User: Which surface of the ribosomal silencing factor RsfS does this nanobody cover?

Target: MTVEQMVKVIYDAIDDKLGKDISIIKVGEVSSLCDYFVIATAGSQRQVKAIADNVEDELTKLEIESRGKEGYETQEWILLDFGDIMVHVFNEENRAYYNLEKMWKDAPYVDVDTLA

Starting nanobody: EVQLVESGGGLVQPGGSLRLSCAASGFYFIFSTLSWVRQAPGKGLEWIGRIDLDGDTDYNPSLKSLVTISRDNSKNTLYLQMNSLRAEDTATYYCAKPKGPSPDGSYDVGELAYWGQGTTVTVSS

Expert: It covers the face of a sheet, including the target's Glu70, Trp77 and Leu79, and an adjoining helical stretch carrying Tyr97, Tyr98 and Met103. Numbering is sequential along each chain, not an antibody scheme. All structures and binding outcomes here are computed, not measured.

User: Would p.Asp104Ile in the binder's CDR3 disrupt binding?

Expert: No, it is predicted to enhance binding. Asp104 sits near the target's Glu76, another negative charge, whereas isoleucine rests against the target's Glu93, Asn94 and Tyr97. Both relief of repulsion and added packing plausibly help. This variant becomes the running best.

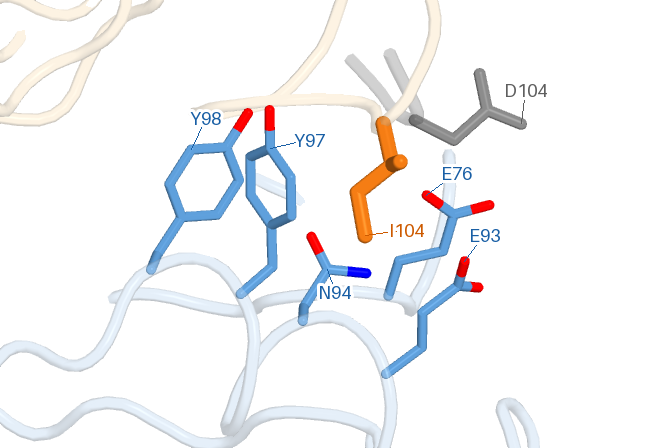
The p.Asp104Ile edit, old side chain gray and new orange, with target residues Glu76, Glu93, Asn94, Tyr97 and Tyr98 in blue. The close-ups each come from a single predicted structure, whose polar contacts are dashed; some don't hold up in repeat predictions, and the text doesn't count them.

User: If the running best acquires p.Gly100Tyr in CDR3, which direction would binding move?

Expert: Downward, the prediction says. Glycine grazes the target's Glu70 and Gly71. Tyrosine reaches the target's Glu73 and Thr74, but binder Tyr28, Pro101 and Ser102 lose their respective contacts with target Met86, Glu70 and Trp77. The ring may displace the loop, and glycine stays.

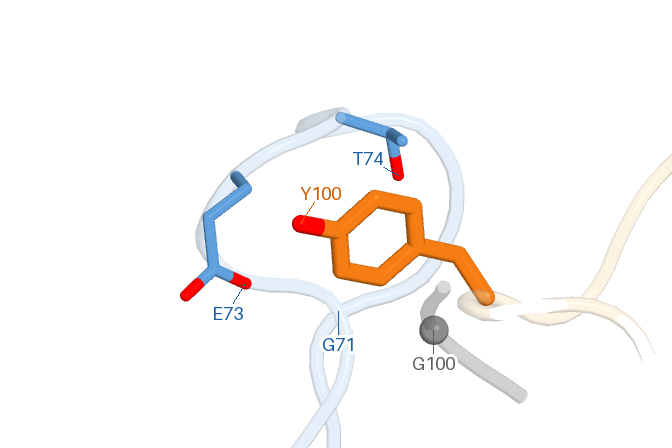
The p.Gly100Tyr edit with target Gly71, Glu73 and Thr74.

User: Classify p.Leu53Ile in CDR2 as affinity-enhancing, affinity-reducing or neutral.

Expert: Neutral, as modelled. Either isomer lies against the target's Trp77, Tyr98 and Met103, suggesting that this nonpolar patch accepts both shapes. Binder Ser102 loses contact with target Trp77, and binder Pro103 its backbone hydrogen bond to target Tyr98, at no evident cost. Leucine stays.

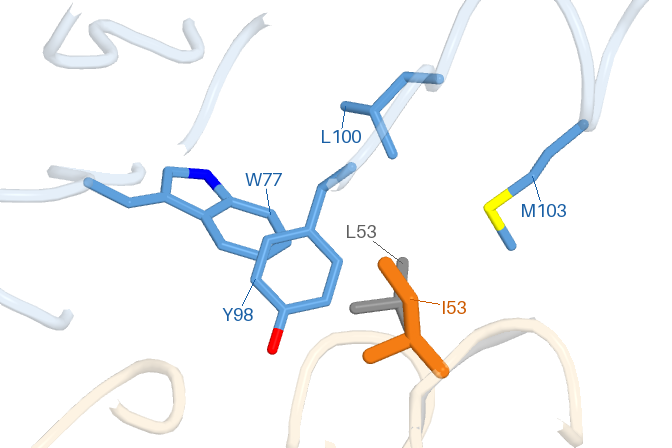
The p.Leu53Ile edit with target Trp77, Tyr98, Leu100 and Met103.

User: Does p.Asp52Leu in CDR2 reduce affinity?

Expert: No, predicted affinity seems steady. A hydrogen bond to the target's Tyr97 gives way to nonpolar contact with the same residue, apparently an even trade. The edit is not kept.

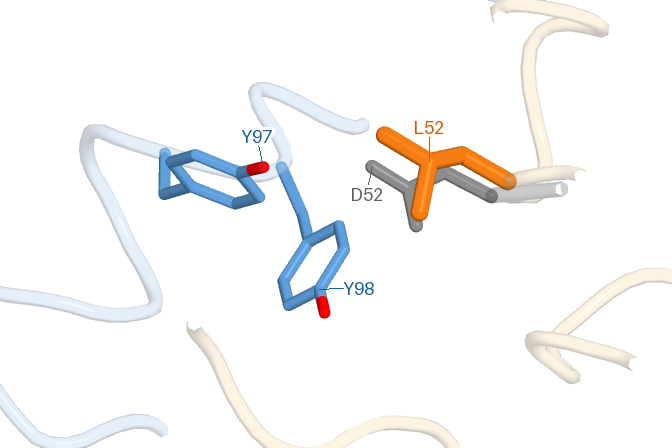
The p.Asp52Leu edit with target Tyr97 and Tyr98.

User: Would p.Ser102Asp in CDR3 disrupt binding?

Expert: Yes, modelled binding weakens. Serine nestles against the target's Trp77 and Tyr98, while aspartate finds no lasting contact. A charge is probably costly to bury beside these rings, so serine stays.

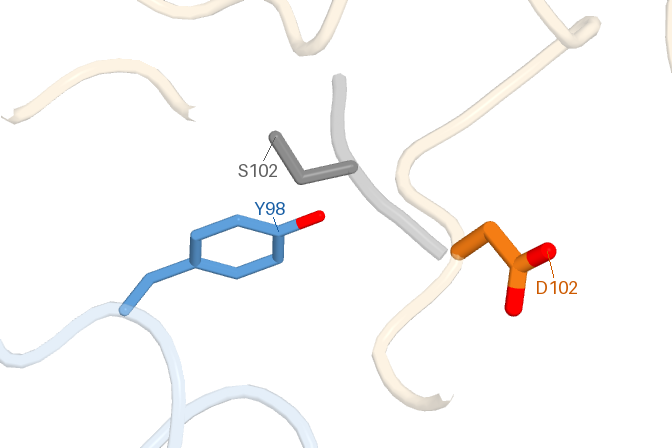
The p.Ser102Asp edit near target Tyr98, with the old binder overlaid on the new pose.

User: Suppose the running best acquires p.Thr33Ile in CDR1. Which way does binding move?

Expert: Probably nowhere; the prediction stays flat. Threonine's hydrogen bond to the target's Tyr98 becomes a packing contact, and binder Asp54 parts from target Met103. The gain may offset the losses. Threonine is retained.

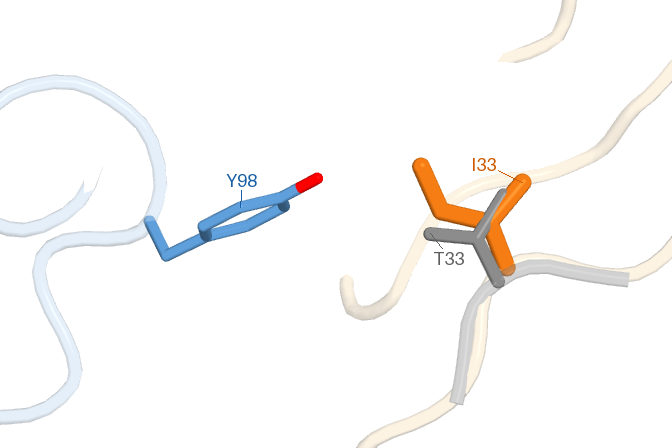
The p.Thr33Ile edit with target Tyr98.

User: Is p.Phe27Ser in CDR1 affinity-enhancing, affinity-reducing or neutral?

Expert: Affinity-reducing, by prediction. Phenylalanine only brushes the target's Glu70, and serine makes no stable contact. Elsewhere, backbone hydrogen bonds from binder Tyr28 to target Glu70 and binder Pro103 to target Tyr98 disappear, as does binder Ser102's contact with target Trp77. A new salt bridge from binder Lys97 to target Glu70 does not compensate. Phe27 may brace the binding loops, and it stays.

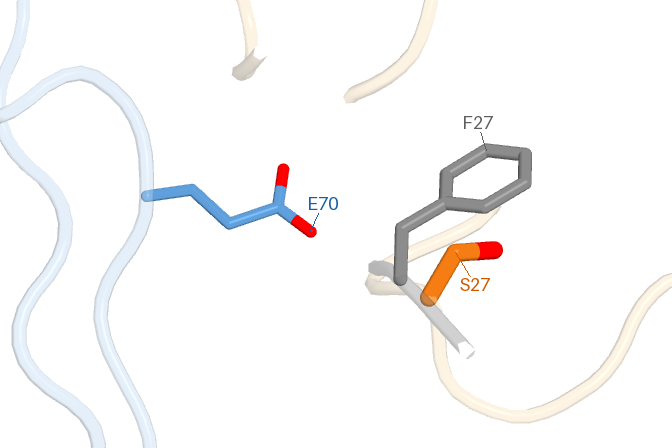
The p.Phe27Ser edit with target Glu70.

User: Does p.Ser102Gly in CDR3 reduce affinity?

Expert: No, computed affinity increases. Glycine only skims the target's Trp77 and Tyr98, where serine sits snugly, but binder Ile104 gains packing and a backbone hydrogen bond with that tyrosine. Unlike aspartate, a tiny uncharged residue may let the loop settle closer. The edit joins the running best.

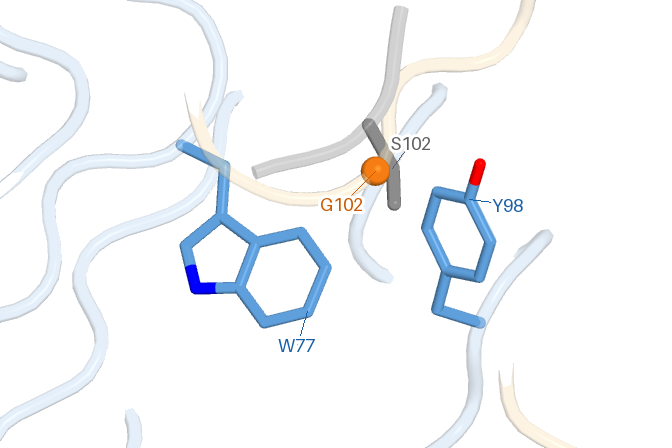
The p.Ser102Gly edit with target Trp77 and Tyr98.

User: Would p.Lys99Arg in CDR3 disrupt binding?

Expert: No, predicted binding looks undisturbed. Lysine lightly touches the target's Glu73 and Thr74, and arginine leans more firmly on Glu73. Both are long and positive, which may make them interchangeable here. Lysine stays.

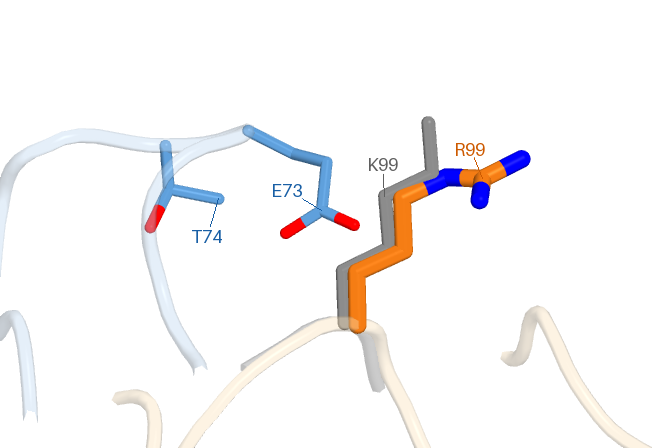
The p.Lys99Arg edit with target Glu73 and Thr74.

User: If the running best takes the CDR3 reversion p.Ile104Asp, where does binding go?

Expert: Downward, as modelled. Isoleucine's contacts with the target's Glu93, Asn94, Tyr97 and Tyr98 vanish, and a negative charge returns beside target Glu76. Binder Pro103 now lies against both tyrosines, but it and residue 104 lose their backbone hydrogen bonds to target Tyr98. Isoleucine is retained.

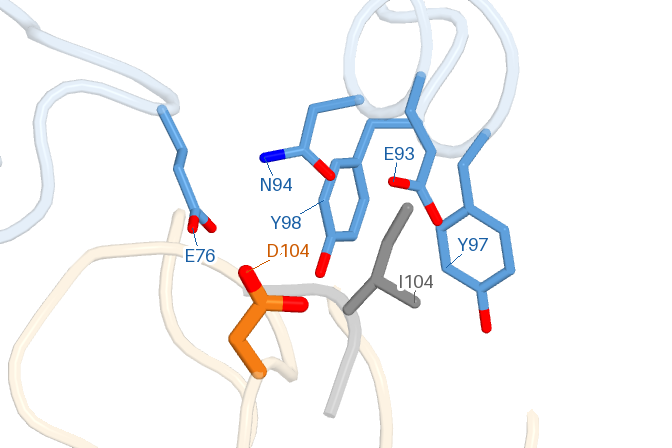
The p.Ile104Asp edit with target Glu76, Glu93, Asn94, Tyr97 and Tyr98.

User: How would you classify the effect of p.Pro103Gly, in CDR3, on affinity?

Expert: Affinity-enhancing, in the prediction. Both residues make a backbone hydrogen bond to the target's Tyr98, so the contacts do not explain the gain. Removing proline's rigid ring might ease strain in the loop. The edit is carried forward.

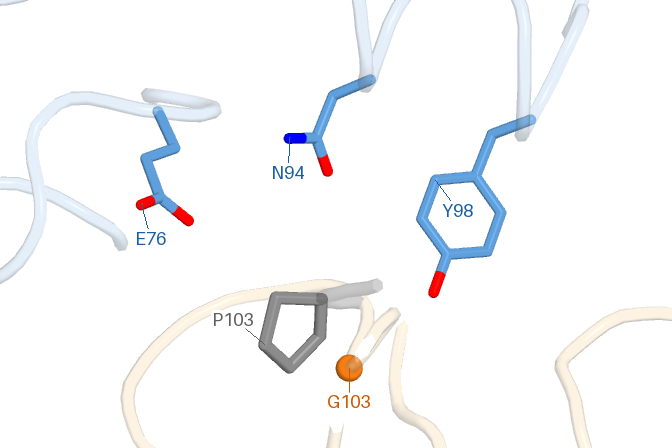
The p.Pro103Gly edit with target Glu76, Asn94 and Tyr98.

User: Does p.Phe31Val in CDR1 reduce affinity?

Expert: Yes, predicted affinity falls sharply. Phenylalanine fills a largely nonpolar pocket formed by the target's Leu33, Phe37, Trp77, Leu79, Met86, His88 and Trp104. Valine reaches only Trp77, probably leaving the pocket underfilled. Binder Asp54 gains contact with target Met103, and binder Lys97 a salt bridge with target Glu70, without making up the loss. Phenylalanine stays.

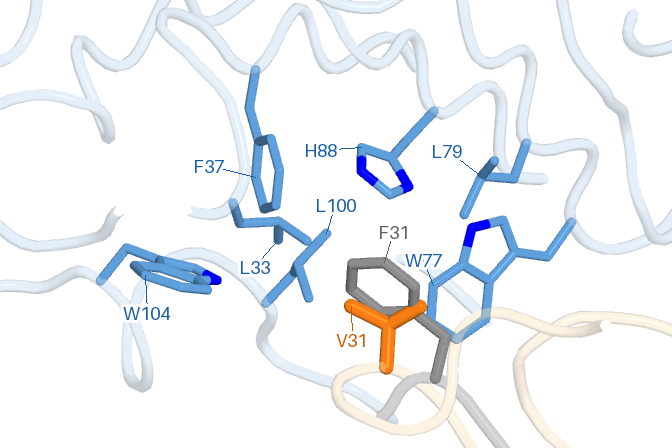
The p.Phe31Val edit with target Leu33, Phe37, Trp77, Leu79, His88 and Trp104.

User: Would p.Leu53Ile disrupt binding now that CDR3 has changed further?

Expert: No, modelled binding again looks undisturbed. Contacts with the target's Trp77, Tyr98 and Met103 persist. Binder Asp52 shifts its hydrogen bond from target Tyr97 to Tyr98 and rests against the latter, while binder Asp54 meets target Met103. These shifts seem to balance, and leucine remains.

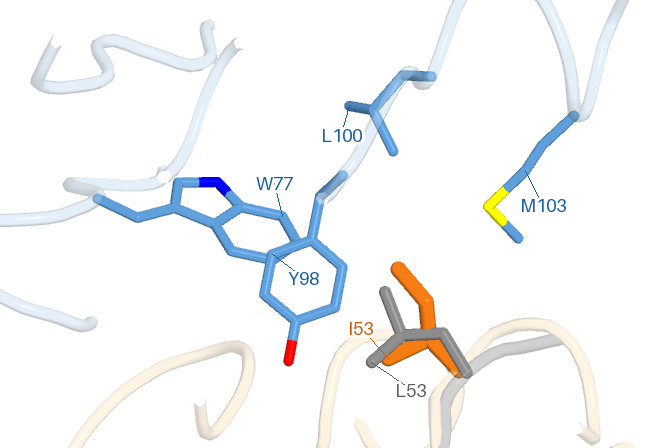
The p.Leu53Ile edit beside target Trp77, Tyr98, Leu100 and Met103.

User: With p.Gly100Arg in CDR3, which direction would binding move?

Expert: Steeply downward, by prediction. Where glycine skims the target's Glu70 and Gly71, arginine touches target Thr74, forms a salt bridge with Glu76 and hydrogen-bonds to Asn94. These attractive-looking contacts do not explain the drop. Since tyrosine also fares worse, the loop may need glycine's small size or backbone freedom. Glycine stays.

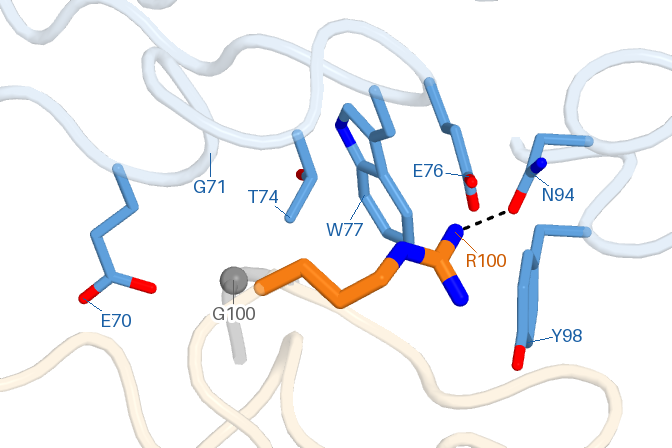
The p.Gly100Arg edit with target Glu70, Gly71, Thr74, Glu76 and Asn94.

User: Classify p.Ile104Asp on the present running best: enhancing, reducing or neutral?

Expert: Affinity-reducing again, as computed. Aspartate holds no steady contact, giving up the packing along the target's Glu93, Asn94, Tyr97 and Tyr98 and the backbone bond to Tyr98. Binder Arg50 also loses its hydrogen bond to target Tyr97, and binder Lys99 its contact with target Glu73. No close approach to target Glu76 appears this time, suggesting that isoleucine does more than remove repulsion. It stays.

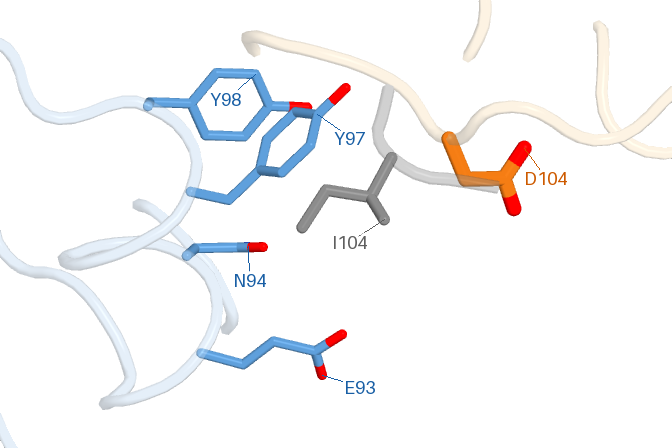
The p.Ile104Asp edit with target Glu93, Asn94, Tyr97 and Tyr98.

User: Which design is best overall, and what does this target want from a binder?

Expert: The best combines p.Asp104Ile, p.Ser102Gly and p.Pro103Gly. It is predicted to bind far better than the starting nanobody, with a confidently modelled interface.

Final nanobody: EVQLVESGGGLVQPGGSLRLSCAASGFYFIFSTLSWVRQAPGKGLEWIGRIDLDGDTDYNPSLKSLVTISRDNSKNTLYLQMNSLRAEDTATYYCAKPKGPGGIGSYDVGELAYWGQGTTVTVSS

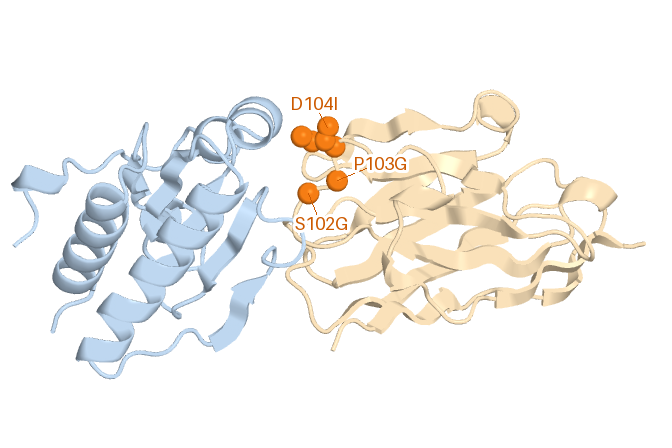
The final complex, target pale blue and binder pale orange, with side chains that differ from the start as orange spheres.

On the sheet, the predictions favor a large aromatic side chain at binder position 31, filling the pocket around target Trp77 and Leu79. Binder Tyr28 adds packing and hydrogen bonds with target Glu70 and Asp81, though no variant tests it. Binder Phe27 seems to give indirect support.

On the helical stretch, they favor nonpolar isoleucine at binder position 104, preceded by glycines at 102 and 103, with backbone hydrogen bonds to target Tyr98. Binder position 53 accepts leucine or isoleucine, and 99 lysine or arginine. Positions 33 and 52 can either hydrogen-bond to the target's tyrosines or lie against them.

The predictions disfavor aspartate at binder position 102 or 104, small replacements for Phe27 or especially Phe31, and bulky replacements for Gly100, even those that add contacts.